# Mutating a nanobody against a bacterial short-chain dehydrogenase/reductase

The target, a bacterial short-chain alcohol dehydrogenase/reductase: MHFYFITGTSSGIGKALAEQLLLREDVRVYGISRTSGINHPNYQHIFADLSDAAQLNQLYPLFKKVYQQTDSVYLINNAAVIEPIRYAGDFSEQAIQQFIQVNLNTPVQLINAFLNIPDTDFQKRVILNVSSGAATKVIDGWSLYGSTKAALDHFSLHIAKELQIKGEGKTTVFSIAPGVVDTPMQEKIRNTAEENFSTVDRFNQLKQNNELVSASIISEKYIRILDQPLDFPNVIFSLRDIS

The starting binder, a 126-residue nanobody: QVQLQESGGGLVQAGGSLTLSCAVSGLISSIMAVGWFRQAPGKEREFVAAIILSEGRTYYTDSVKGRFTISRDNAKNTVFLQMNSLKPEDTAVYYCAAIPVVIEGLITRPSEWDYWGQGTQVTVSS

Structure prediction before any mutation:
């Protein structure tokens, strides 16, 4: 059996990923978000606010008890926010705290709990963080988004090295940028005022020119990596780099 | 950190109606669901109904479906249980409960709920 824990399953890549996995018979999918949009006998929704660190404590027992040592287990950190998009100096304290909690602290907390599972309790474990090109490319107005994705990328490198040193061969960690995907997040980017994000016209051109990739195509590529993680030797890469 | 206070219990004749209220105070933003459980003398607490605060989805045990309605007033942080067509079997102490995270398949288990009110007696006379 294959057990998938996916954050942000109410829309976009997370929803498409869950729906494609649910076409299989030997899967269980646990979606984690404030709202649910999936109805399937092999899907269980977990209603949680990922901006509230205290709520995450109730997820940790689920990571330990729903599968057997012959099963494969997967954590996909997909939930993220992009707003506020604006220049530094104009953030509220609350916006900073919530942004960092959702995009960095929550994935780190979930990874830490997932890695606490004894290696005797599963056959294969994959941790996949949905990253962004903004982790390495500086885009004005994206200081919180780019910085949190860069930190998550670097955290993933540390985890991969620690697993190598420990001789942990059952666990693989990735931080993978999807490229420009047709999602509600992309719409928020396009609706940002130019004074807060000087290159917004470039993102409008991507939509106008049909250069956005569908969430289903992106999800198929993520699933290829989840199925054969040992075929992908890099911790950090982009889905643009694979066919 | 979350406190729950039930009200609206009492004595009612079979076939009658009653509305229970649950006032929620404290760290209200830290909870994802509010629900109702009931306990008859000598019985275990059993699930009655729940509402997911983020989207308004509701859950009911089979014995009350179509007779009971759970709802909320966002402005007053109050959850209601409208109980219609009451039966003697509905006689119990009704407890309001709250939980920060809802695992959908486990919502009916009392052990999954963190915060509990003191209970309000509902008595349905034949």

The site centres on a target strand, Q44 to F47. Beside it lie two loop segments, R34 to S36 and A48 to D52, and a helix carrying Q55, Q58 and L59. Numbering is sequential along each chain, not by an antibody scheme.

All structures and outcomes here are model predictions, untested at the bench. Each mutant is made from, and compared with, the best design so far, called the parent sequence.

## R57N

R57, in the nanobody's CDR2, rests against the target's F47. The R57N mutant's affinity is estimated to be lower than that of the parent sequence. Asparagine only grazes F47, probably because it is too short to lie along the ring.

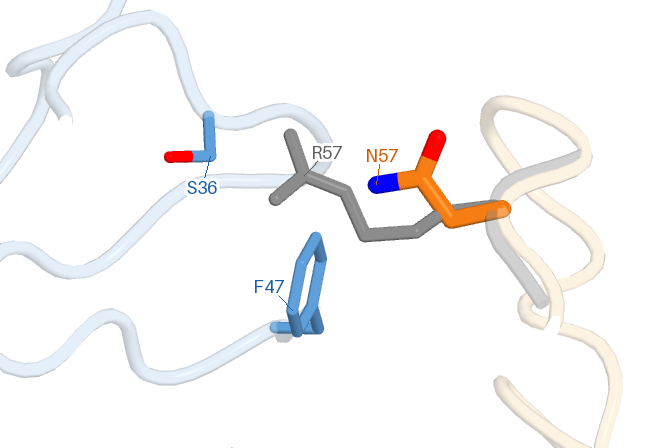
R57N near the target's S36 and F47, with the old side chain gray, the new one orange and target residues blue. Dashes in these pictures mark polar contacts in a single prediction; the text counts only contacts that most of the models share.

## I31V, S54T, E55R and I103V

In CDR2, S54 touches the target's R34 and hydrogen-bonds to its backbone, while E55 contacts T35 and F47 and bonds to the S36 backbone. I103 in CDR3 meets the target's I46, and I31 in CDR1 has no lasting contact.

When these four mutations are applied, predicted binding weakens sharply. No reliable bound structure emerges. Reversing the charge at 55 may contribute, but the effects can't be separated.

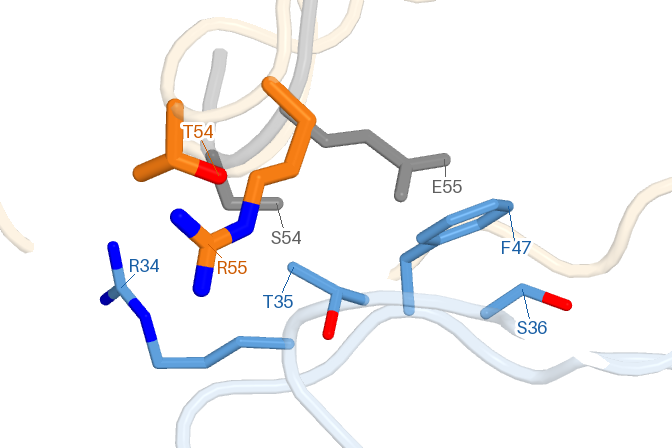
E55R and S54T, overlaid on the parent's pose, with the target's R34, T35, S36 and F47.

## S29I, S30T, V102T and G105N

In CDR1, S29 brushes the target's D52 and Q55, and the S30 backbone hydrogen-bonds to Q55. In CDR3, V102 pairs backbones with the target's F47 and leans on that residue, while G105 grazes Q44.

Engineered into the parent sequence, this set is predicted to loosen binding greatly. The model cannot place the nanobody with confidence. Threonine adds a hydroxyl to a greasy contact at 102, though that is only one possible cause.

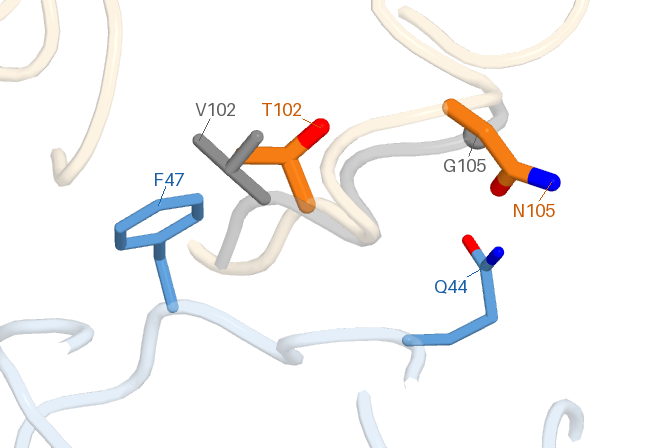
V102T and G105N with the target's Q44 and F47.

## I52S

I52 in CDR2 also sits against the target's F47. It would seem that I52S leaves predicted affinity far lower. This one change leaves no convincing binding pose, suggesting that the ring needs hydrophobic cover that a small, polar serine can't supply.

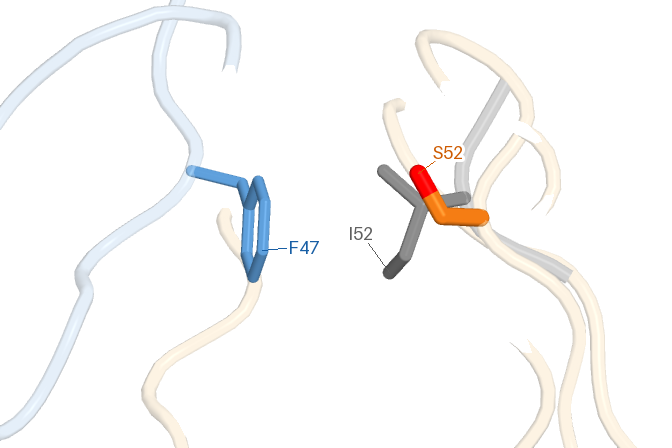
I52S beside the target's F47.

## D114Q

D114, late in CDR3, makes only glancing contact with the target's Q58. The D114Q mutant's affinity is estimated to be higher than the parent's. Glutamine brushes Q58 just as lightly, so the contacts don't explain the gain. D114Q joins the parent sequence.

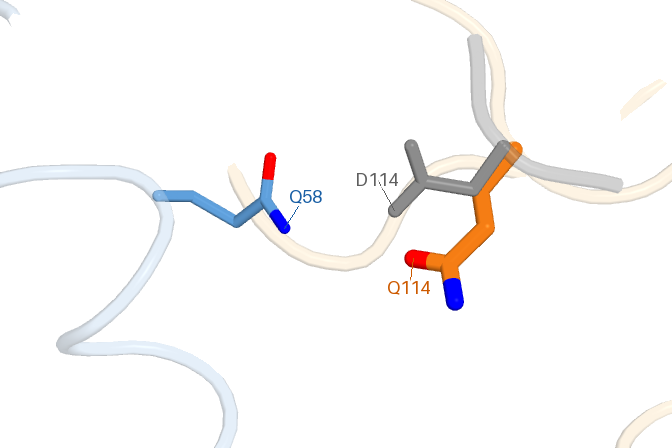
D114Q near the target's Q58.

## V102G

V102 meets the target's F47 through both backbone and side chain. When V102G is applied, the modelled interaction should weaken drastically. No dependable pose is found. Glycine can still form backbone hydrogen bonds, so the likely losses are valine's nonpolar surface and its preference for an extended, strand-like shape.

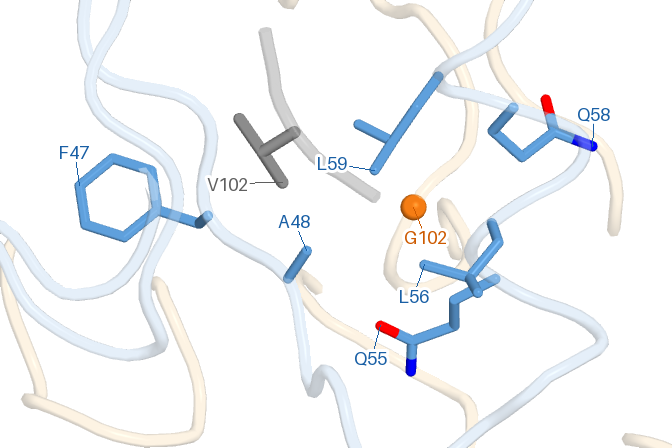
V102G, overlaid on the parent's pose, with target residues including F47, A48 and Q55.

## V101L

V101 in CDR3 nestles against the target's A48, Q55 and Q58. Engineered into the parent sequence, V101L is expected to keep binding about the same. Leucine retains those neighbours and also reaches I46 and L59. There seems to be room for the larger side chain but no clear reward, and the parent keeps valine.

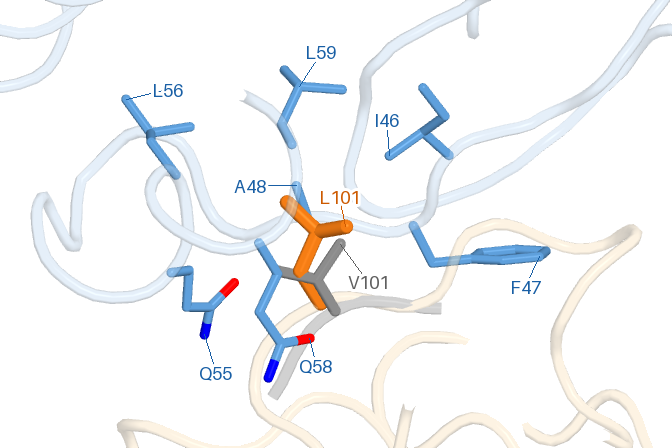
V101L among target residues including I46, A48, Q55, Q58 and L59.

## E55M

The nanobody's E55 lies against the target's T35 and F47 and hydrogen-bonds to the S36 backbone. It would seem that E55M leaves computed affinity higher. Methionine gives up the hydrogen bond but keeps both packing contacts. A long, uncharged side chain plausibly suits the aromatic ring better and costs less to pull out of water. E55M is carried forward.

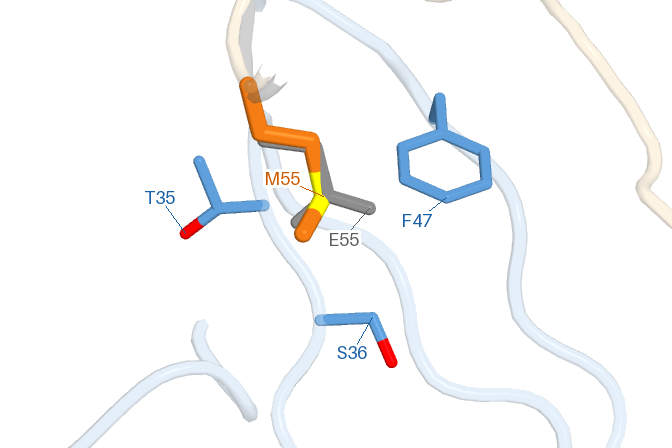
E55M with the target's T35, S36 and F47.

## S30R, I99V, P100R and V101L

The S30 backbone bonds to the target's Q55. In CDR3, I99 has no steady partner, P100 now only skims the target's F47 and Q55, and V101 touches A48, Q55, Q58 and L59.

This mutant's affinity is estimated to exceed the parent's. Both arginines form salt bridges with the target's D52, and R100 also lies along Q55. L101 adds I46, while V99 stays out of contact. Nearby, the nanobody's I103 trades the target's L62 for L59, and Q114 gains a hydrogen bond to Q55.

Charge pairing is an appealing explanation, especially as V101L alone changed little, but neither arginine is tested separately. All four mutations enter the parent sequence.

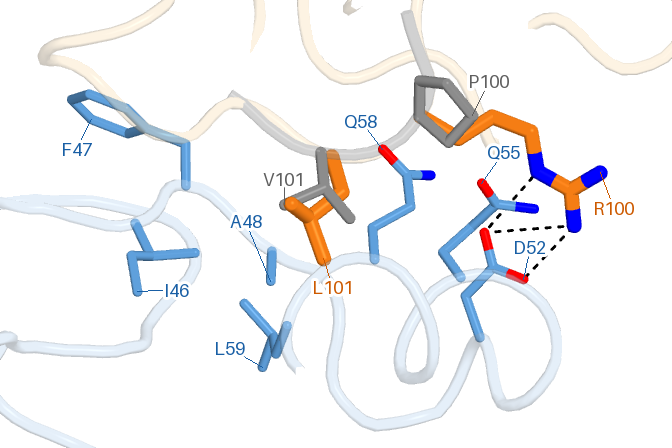
V101L and P100R with target residues including I46, D52, Q55 and L59.

## R57S, R100D, E104D and Q114D

R57 covers the target's F47 and, in this parent, bonds to the S36 backbone. R100 pairs with the target's D52, and both it and Q114 meet Q55. E104 in CDR3 shares a backbone hydrogen bond with the target's H45 and touches H45 and F47.

When these mutations are applied, binding should weaken severely, according to the model. It finds no trustworthy pose. D100 could repel the target's D52, but the set also shortens two side chains around F47 and undoes D114Q.

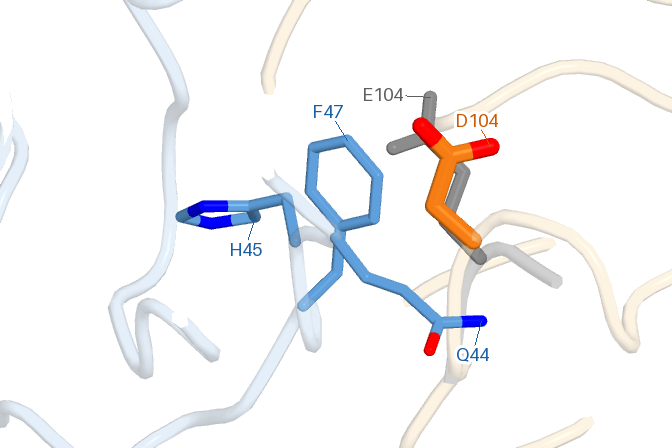
E104D with the target's Q44, H45 and F47.

## R30S, M55D, R100P and L101V

R30 and R100 both pair with the target's D52. M55 spans the target's T35, S36 and F47, and L101 fits between I46, A48 and the helix.

Engineered into the parent sequence, these mutations loosen predicted binding considerably. Both salt bridges vanish, V101 loses I46 and Q55, and D55 bonds to the S36 backbone but misses F47. Q114 also switches from the target's Q55 to Q58. Lost charge pairing and lost packing may both matter.

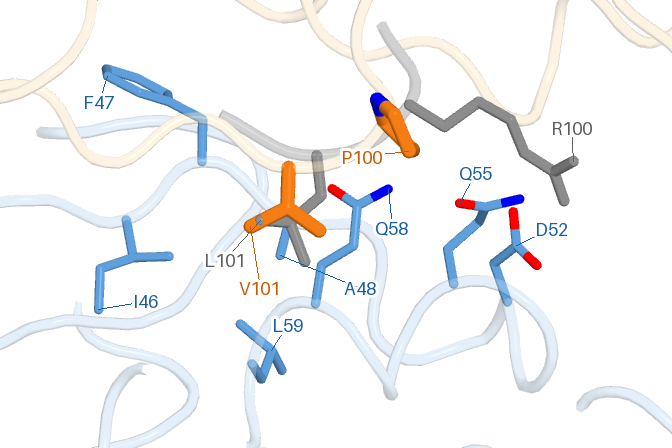
L101V and R100P with target residues including I46, D52, Q55 and Q58.

## I52L, R57E, I103L and G105A

I52 and R57 flank the target's F47, with R57 also bonding to S36. I103 touches the target's I46 and L59, and the G105 backbone bonds to Q44.

It would seem that this combination leaves modelled affinity much lower. L52 keeps F47, but E57 has no stable contact, L103 loses L59 and A105 merely grazes Q44. The nanobody's M55 slips off F47 too, while M32 picks up R34. Thinner cover on the ring is a plausible cause, though no mutation is isolated.

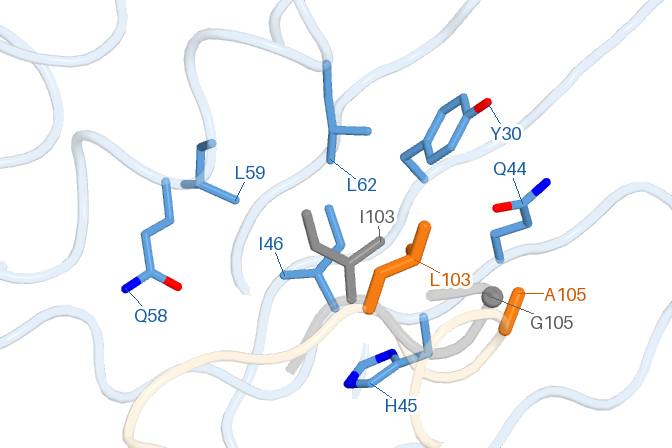
I103L and G105A with target residues including Q44, I46, L59 and L62.

## G105E

G105 reaches the target's Q44 through a backbone hydrogen bond. The G105E mutant's affinity is estimated to be close to the parent's. Glutamate rests against Q44, without that bond, and forms a salt bridge with the target's R28. Water may compete well with a charge pair at the edge of the site. The parent keeps glycine.

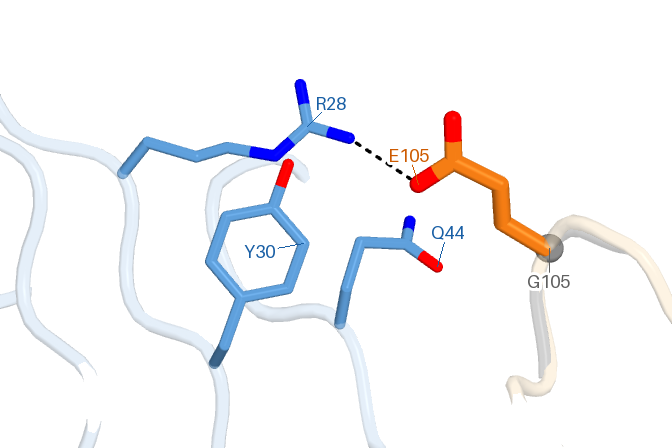
G105E with the target's R28, Y30 and Q44.

## R30S, M55D, G105E and Q114N

R30 pairs with the target's D52, and M55 covers T35, S36 and F47. G105 and Q114 hydrogen-bond to the target's Q44 and Q55, respectively.

When this set is applied, predicted binding falls steeply. S30 loses the salt bridge, D55 keeps only T35, and N114 just brushes Q58. E105 engages both R28 and Q44, which apparently cannot offset the losses elsewhere.

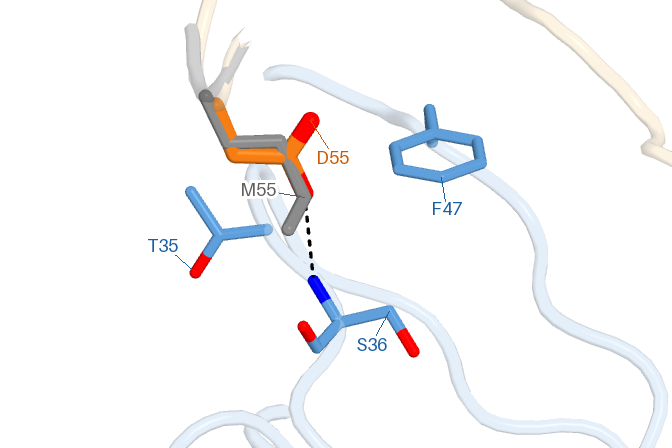
M55D with the target's T35, S36 and F47.

## M55K

M55 lies across the target's T35, S36 and F47. Engineered into the parent sequence, M55K is predicted to loosen binding. Lysine keeps only T35. The nanobody's M32 also shifts from the target's D49 to R34, S54 stops packing against R34, and I103 loses L59. Lysine is long enough, so its positive charge, near the target's R34, may be what keeps it from settling on the ring.

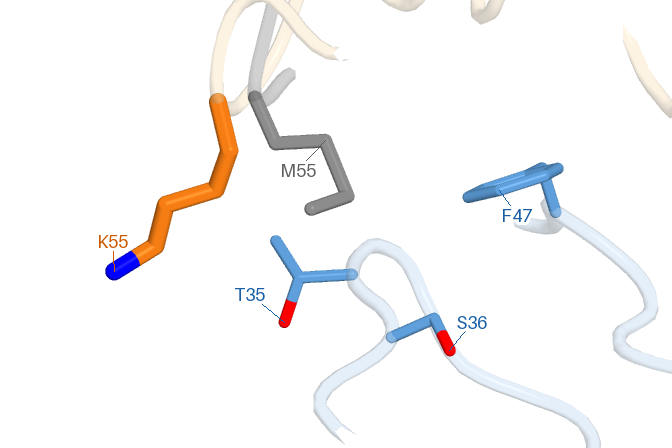
M55K with the target's T35, S36 and F47.

## What this target wants

The best design carries S30R, E55M, I99V, P100R, V101L and D114Q. It is predicted to bind far better than the start, with a confidently modelled interface.

Its sequence: QVQLQESGGGLVQAGGSLTLSCAVSGLISRIMAVGWFRQAPGKEREFVAAIILSMGRTYYTDSVKGRFTISRDNAKNTVFLQMNSLKPEDTAVYYCAAVRLVIEGLITRPSEWQYWGQGTQVTVSS

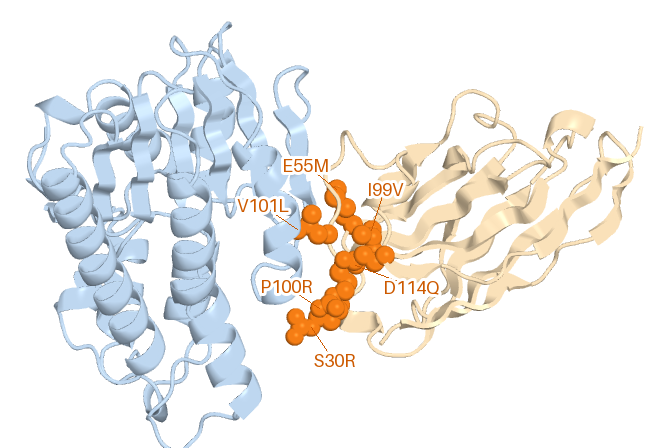
The final complex, with the target pale blue, the nanobody pale orange and side chains that differ from the start as orange spheres.

Above all, the predictions favor surrounding the target's F47. The nanobody's M32, I52, M55, R57, V102 and E104 all touch it. Single mutants support hydrophobic side chains at 52 and 102, a long arginine at 57, and methionine over glutamate or lysine at 55.

In the best model, CDR3 runs along the target's strand, with V102 and E104 bonding to the backbones of F47 and H45. L101 and I103 supply nonpolar contact with I46 and L59, although valine alone at 101 does about as well. Arginines at 30 and 100 complement the target's D52, with the caveat that they helped as part of a group. Glutamine is favored over aspartate at 114.

The changes to avoid are those that shrink the side chains around F47, and probably an acid facing D52. Extra contacts alone, as with V101L or G105E, need not raise predicted affinity.